# Mutating a minibinder against a NUDIX domain protein

Let us begin with the starting design, a 65-residue minibinder that laid two helices and their connecting loop against a NUDIX domain-containing protein from Actinomycetota. Every structure and binding outcome here was computed, not measured.

The target: MSPLDRFVVVPAAYVFLLRDGVTGPEVLLQLRQGTGFMDGHWAAAAAGHVERGETAVDAARREAREEIGVDDLVLEFLTSMQRTRGGEPIDERIDFFFSARSWSGTPRIVEQAKAADLGWFPLSALPDPVVPHERRVLQGLIEGGLPPYTTNGFGDDDD

The starting design: GPEAEAARRIAKLATYDDKDREWSVQRFYAEGKVRGNEALLRALRAWLEKNAASPKEKEVLRRLQ

Co-folded model of the target and the binder:
Amino acid sequence: MSPLDRFVVVPAAYVFLLRDGVTGPEVLLQLRQGTGFMDGHWAAAAAGHVERGETAVDAARREAREEIGVDDLVLEFLTSMQRTRGGEPIDERIDFFFSARSWSGTPRIVEQAKAADLGWFPLSALPDPVVPHERRVLQGLIEGGLPPYTTNGFGDDDD
Amino acid sequence: GPEAEAARRIAKLATYDDKDREWSVQRFYAEGKVRGNEALLRALRAWLEKNAASPKEKEVLRRLQ
Repeated sequence: MSPLDRFVVVPAAYVFLLRDGVTGPEVLLQLRQGTGFMDGHWAAAAAGHVERGETAVDAARREAREEIGVDDLVLEFLTSMQRTRGGEPIDERIDFFFSARSWSGTPRIVEQAKAADLGWFPLSALPDPVVPHERRVLQGLIEGGLPPYTTNGFGDDDD
Repeated sequence: GPEAEAARRIAKLATYDDKDREWSVQRFYAEGKVRGNEALLRALRAWLEKNAASPKEKEVLRRLQ
């Protein structure tokens, strides 16, 4: 059996940096540009594929260094999300979502061609638009009670 | 037909971000070579001639030429 015959999922890690703000908890979001996907939408300040040889926690830390220049994240697991758009292998995803309230360094846009802005927003007043599957996780943070496993694109809980 | 199916599949590359697109370009190349899908390889080459951006995407284009 060729490895190409096996069903695969592409794992990714997402990090929401959180802080206490004047009106309640705030999240750091980046405005996507020049990436080809959801450009013009606000998204997690750091996210990317889990690569061979690393865990999702390792990927979260690496992506935060690479995208916003911060280190020493103290990560808390929020949820996992199995996603599908169907069709191609890259459309089958498993996302691991983390938050962090502690890190070293000051968040900044490292790759200015891929992010137009970086900003803190109250969870009670998120900007529009946010990448839809990421908004679902952020709304779960607001409401509380995120389950450890969620789905997106399977017809019964995602639209 | 095979050319139309390949074209539909390759057209999805335009809907992906840079990391997903780079991954998918490499996967399409591997699939085309391993399975002998010449229509897929031709469609991939044509798309990359117009759109290749990353070093890995450009390397796939080089191998298809």

From the binder's first helix, R9 and K12 reached the target's acidic E88 and D91. In the loop, Y16 hydrogen-bonded to target D91. Along the second helix, D20 paired with target R93, W23 lay against target V10, H49, P89 and I90, and R27, V34 and R35 gathered around target L4.

Each variant was made from, and compared with, the best design so far, which I will call the parent sequence.

## Q26E

We start in the second helix, where Q26E put a charge on a residue with no lasting target contact. Should Q26E be adopted, the prediction ran, the target would be held more weakly. The glutamate found no steady partner either, so the contacts did not explain the loss.

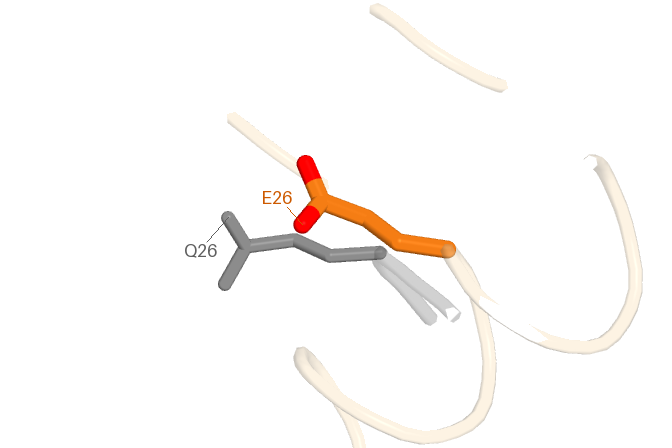
Q26E, with the old side chain gray and the new one orange; target residues, otherwise blue, were too distant to draw. In every panel, a dashed line is a polar contact in that particular model; the description keeps to bonds found in a majority of the models.

## R9N and D18Q

Binder R9 formed a salt bridge with target E88, while D18 paired with target K114 and bonded to T35 backbone to backbone. R9N with D18Q: a far worse predicted binder. The variant could not be placed reliably on the target. Losing two charge pairs was a plausible cause, though neither mutation was tested alone.

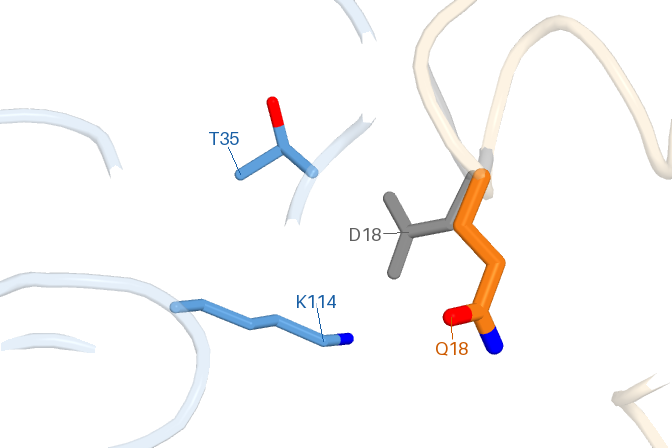
D18Q overlaid on the parent's pose, with target T35 and K114.

## T15E and V34Y

Binder T15 brushed target G36, F37 and R85, and V34 rested on target L4. The computed call for T15E with V34Y was a large gain, and this variant became the parent sequence. Yet E15 only grazed G36 and F37, and Y34 still lay on L4. The contacts showed neither why the pair helped nor which mutation deserved the credit.

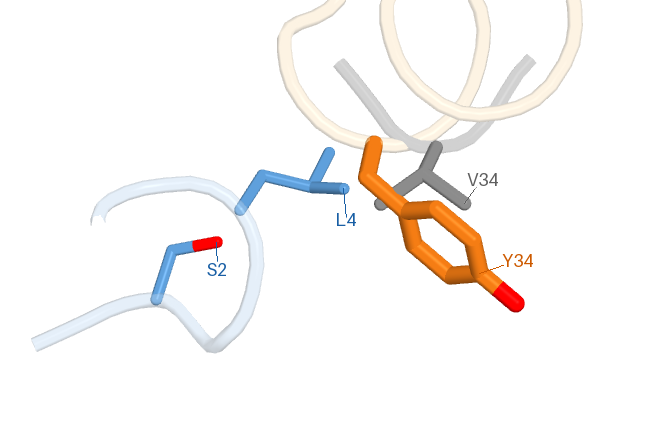
V34Y beside target S2 and L4.

## E15L

Next, leucine replaced that glutamate at the edge of target G36 and F37. Modelled with the target, the E15L variant was seemingly a much weaker binder. It had no dependable pose, but the result suggested that glutamate contributed something, perhaps its charge, that a hydrophobic side chain could not.

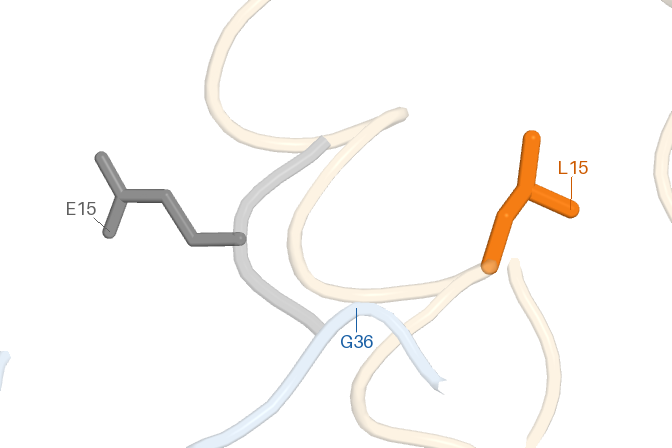
E15L overlaid on the parent's pose, near target G36.

## F28M

F28M exchanged a ring that leaned on target E88 for a flexible chain. It seemed that F28M left predicted affinity higher, and it joined the parent sequence. M28 scarcely reached E88, and the binder's E31 no longer sat close to that same negative charge. Relief of repulsion may explain the gain.

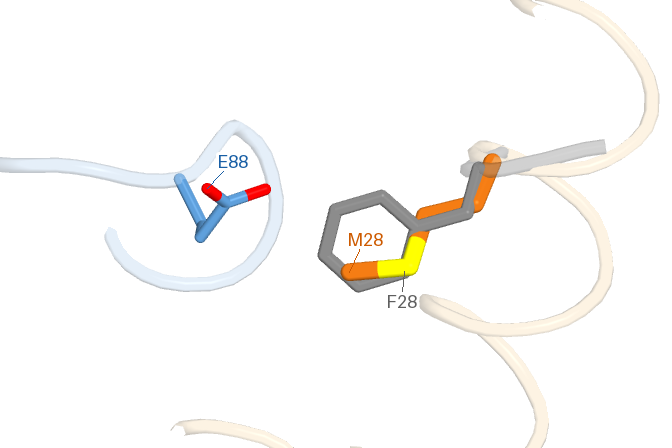
F28M next to target E88.

## K12L

Binder K12 hydrogen-bonded to the backbone of target G86, lay along E88 and formed a salt bridge with D91. For this binder, K12L was predicted to hinder binding. Leucine kept only the E88 contact, and a greasy side chain probably suited this acidic patch poorly.

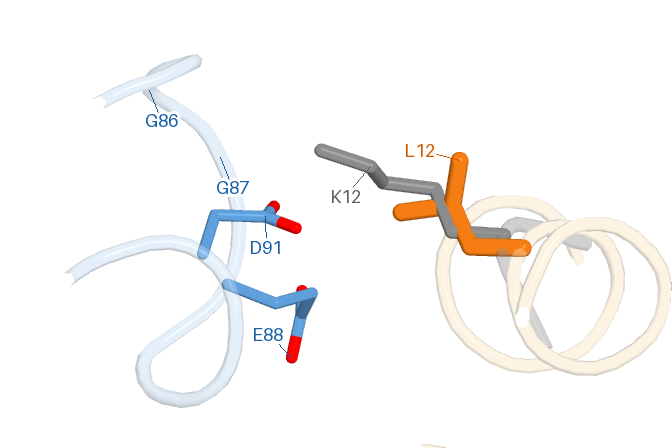
K12L among target G86, G87, E88 and D91.

## R9N and E15T

Here R9N altered the partner of target E88, while E15T restored threonine beside target G36 and F37. Should both be adopted, the target would be expected to be held far more weakly. No trustworthy pose emerged. Both variants containing R9N had now fared badly, hinting that its salt bridge mattered, but each carried a second mutation.

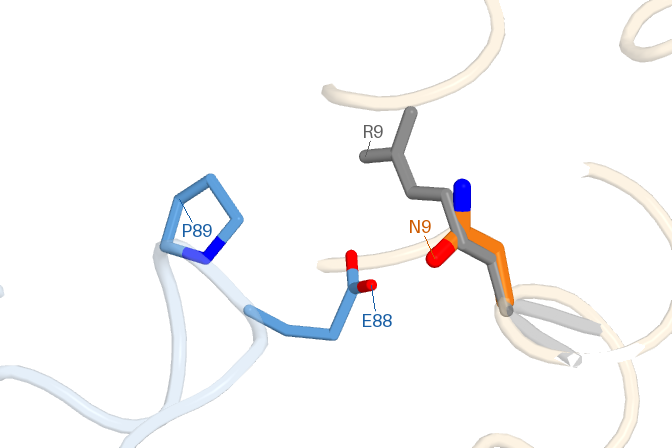
R9N overlaid on the parent's pose, with target E88 and P89.

## R8A and E15D

Both binder residues made only glancing contact, R8 with target E88 and E15 with target G36 and F37. R8A with E15D: a worse binder, by prediction. A8 lost touch with the target, D15 kept the light contacts, and binder K12 switched its salt bridge from target D91 to E88. That rearrangement or aspartate's shorter reach may have been responsible.

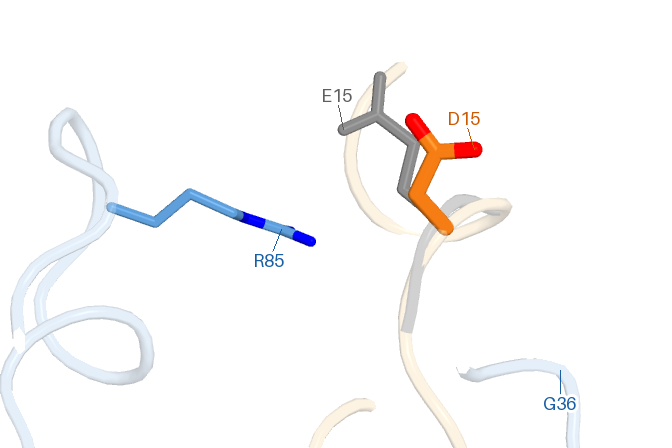
E15D near target G36 and R85.

## K12R

K12R kept the positive charge at a position touching target G86, E88 and D91. The computed call for K12R was essentially no change, so the parent sequence stood. Arginine retained the G86 and D91 bonds but approached the target's positive R85, while binder E15 gained a salt bridge to R85. Those effects may have cancelled.

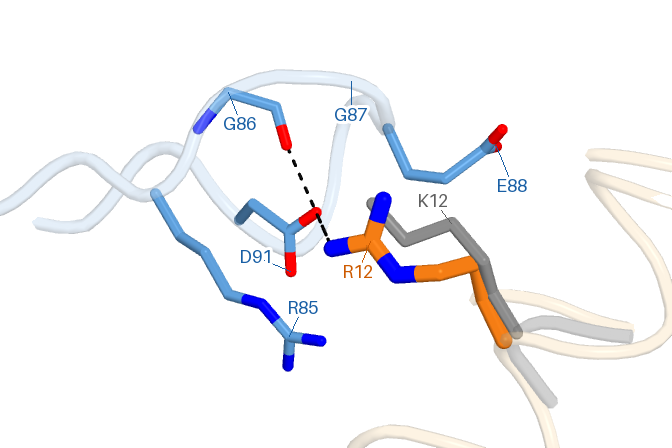
K12R with target R85, G86, E88 and D91.

## Y34E

Now back to binder position 34, where tyrosine lay across target S2, P3 and L4. The Y34E variant, modelled in complex, was seemingly a stronger binder, and it became the parent sequence. Glutamate gave up P3, stayed against S2 and L4, and added a hydrogen bond to S2. That polar link was perhaps worth more than the ring's broader coverage.

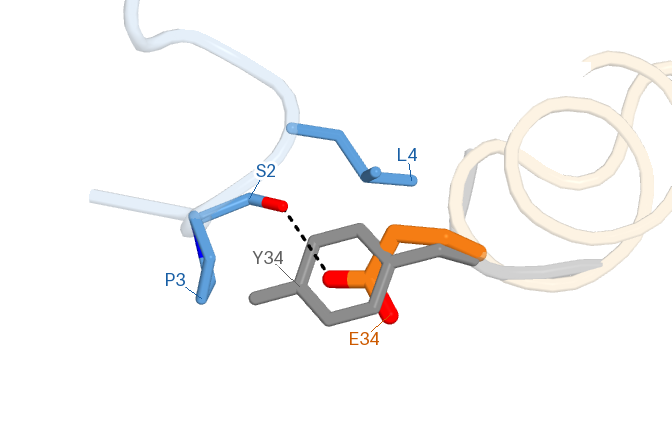
Y34E alongside target S2, P3 and L4.

## D20A and E34D

Binder D20 hydrogen-bonded to target H49, touched I90 and paired with R93, while E34 engaged target S2 and L4. Together, D20A and E34D appeared to leave predicted affinity lower. D34 still bonded to S2, but A20 kept only I90, and binder W23 slipped off H49. I suspect the lost polar bonds at position 20, although the mutations were not separated.

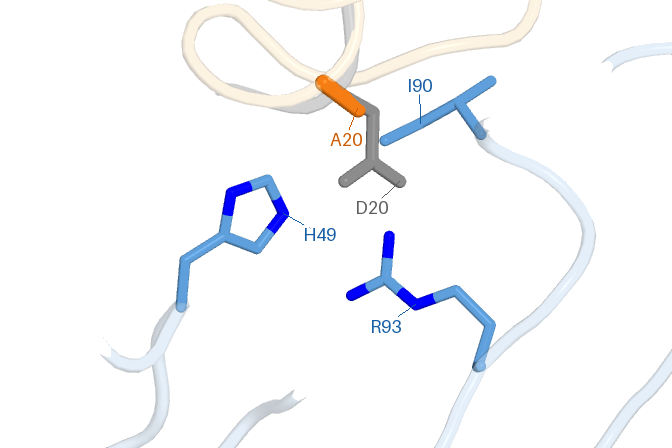
D20A facing target H49, I90 and R93.

## K12R alongside E34

K12R came up again, now in a parent sequence whose lysine touched target E88 and paired with D91. For this binder, K12R was predicted to be roughly neutral, and it was not kept. Arginine added a bond to the backbone of target G86 but again neared R85, plausibly an even trade. Binder W23 exchanged target H49 for V8.

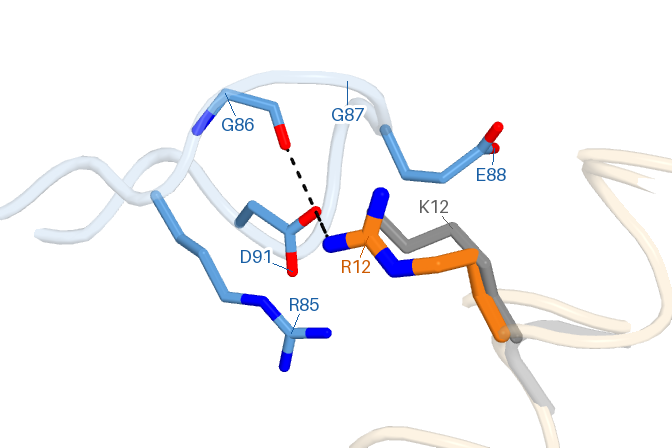
K12R amid target R85, G86, E88 and D91.

## D20P

Early in the second helix, proline replaced the aspartate that engaged target H49, I90 and R93. Should D20P be adopted, the modelled hold on the target would be far weaker. Proline touched H49 and I90 but made neither the hydrogen bond nor the salt bridge. Binder W23 left H49, and a new pairing of binder D17 with target K114 did not compensate. As with alanine, the missing carboxylate probably mattered, and proline may also have strained the backbone.

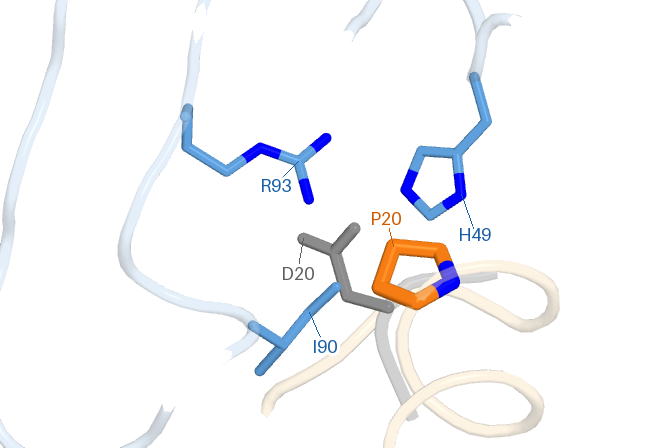
D20P beside target H49, I90 and R93.

## K12S and D17G

These mutations shortened two charged side chains. Binder K12 paired with target D91, and D17 paired with target R32 while resting on T35 and F37. K12S with D17G: little change in predicted binding, and the parent sequence stayed. S12 merely skimmed target E88, and G17 skimmed T35, G36 and F37. Binder D18 regained its backbone hydrogen bond to T35, so either the salt bridges were dispensable or this bond helped offset their loss.

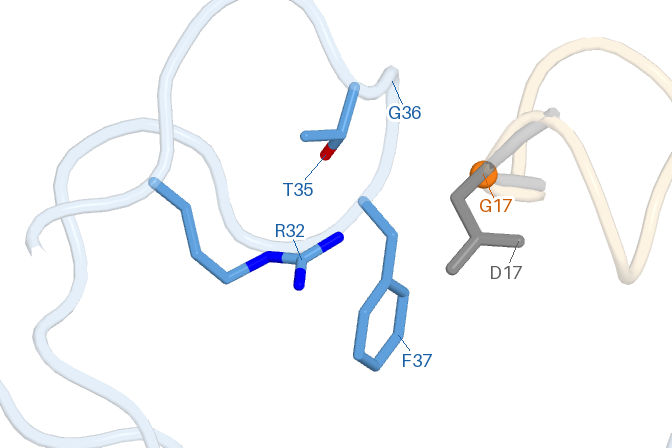
D17G with target R32, T35, G36 and F37.

## E31Y

E31Y put a ring where glutamate had only just reached target L4 and P89. The computed call for E31Y was a large loss. Tyrosine settled on L4, but binder R27 lost its packing there, R35 lost its bond to the L4 backbone, and W23 left target H49. The ring seemingly crowded out more useful neighbours.

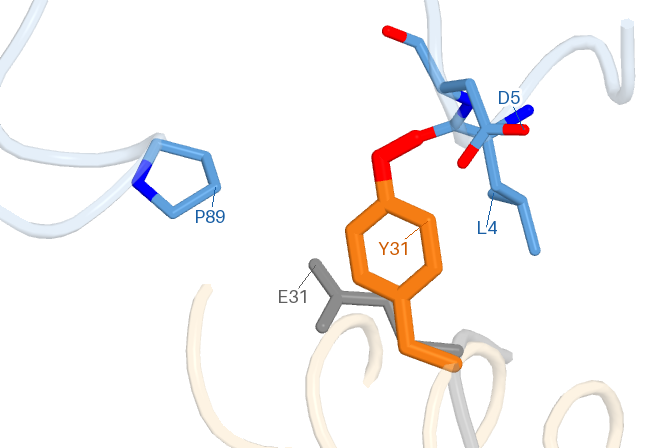
E31Y near target L4, D5 and P89.

## Y16V

In the binder's loop, Y16 lay against target I90 and D91 and hydrogen-bonded to the latter. Modelled with the target, Y16V looked a much weaker binder. Its placement was too uncertain to read contacts from, but valine lacks both the ring and the hydroxyl that probably anchored this loop.

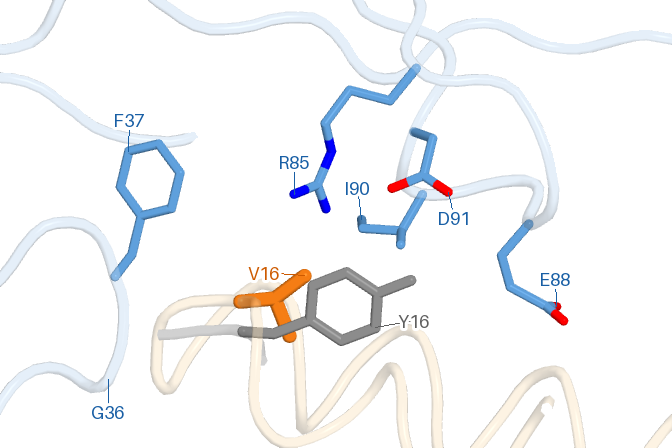
Y16V overlaid on the parent's pose, with target F37, R85, I90 and D91.

## The design with T15E, F28M and V34E

The best design overall carried T15E, F28M and V34E, the last reached by way of tyrosine. It was predicted to bind far better than the start, with a confidently modelled interface in which E15 paired with target R85.

Its sequence: GPEAEAARRIAKLAEYDDKDREWSVQRMYAEGKERGNEALLRALRAWLEKNAASPKEKEVLRRLQ

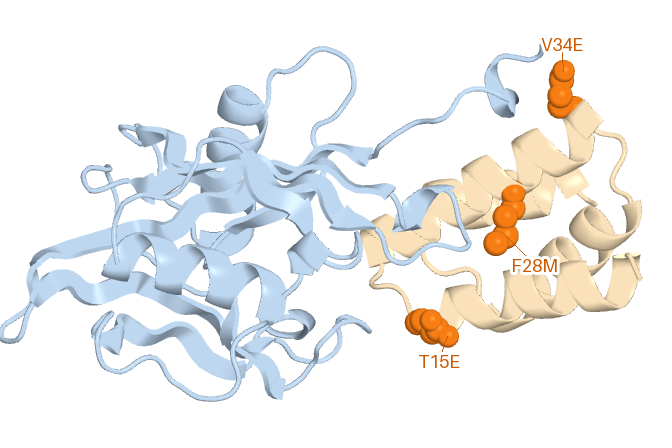
The whole final complex, with the target pale blue, the binder pale orange and the mutated side chains as orange spheres.

So what did this target want? The predictions favored tyrosine at binder position 16 against target I90 and D91, aspartate at 20 for target H49 and R93, and glutamate at 15 near target R85. They also preferred methionine over phenylalanine at 28, glutamate at 34 to bond with target S2, and probably arginine at 9 opposite target E88. Binder W23 covered a largely hydrophobic patch, and R27 and R35 held target L4, though none of the three was mutated.

Position 12 accepted arginine, or serine when accompanied by D17G, so not every salt bridge appeared essential. The predictions argued against leucine at 12 or 15, valine at 16, proline at 20, glutamate at 26, and a bulky ring at 31, where one new contact came at the expense of established ones.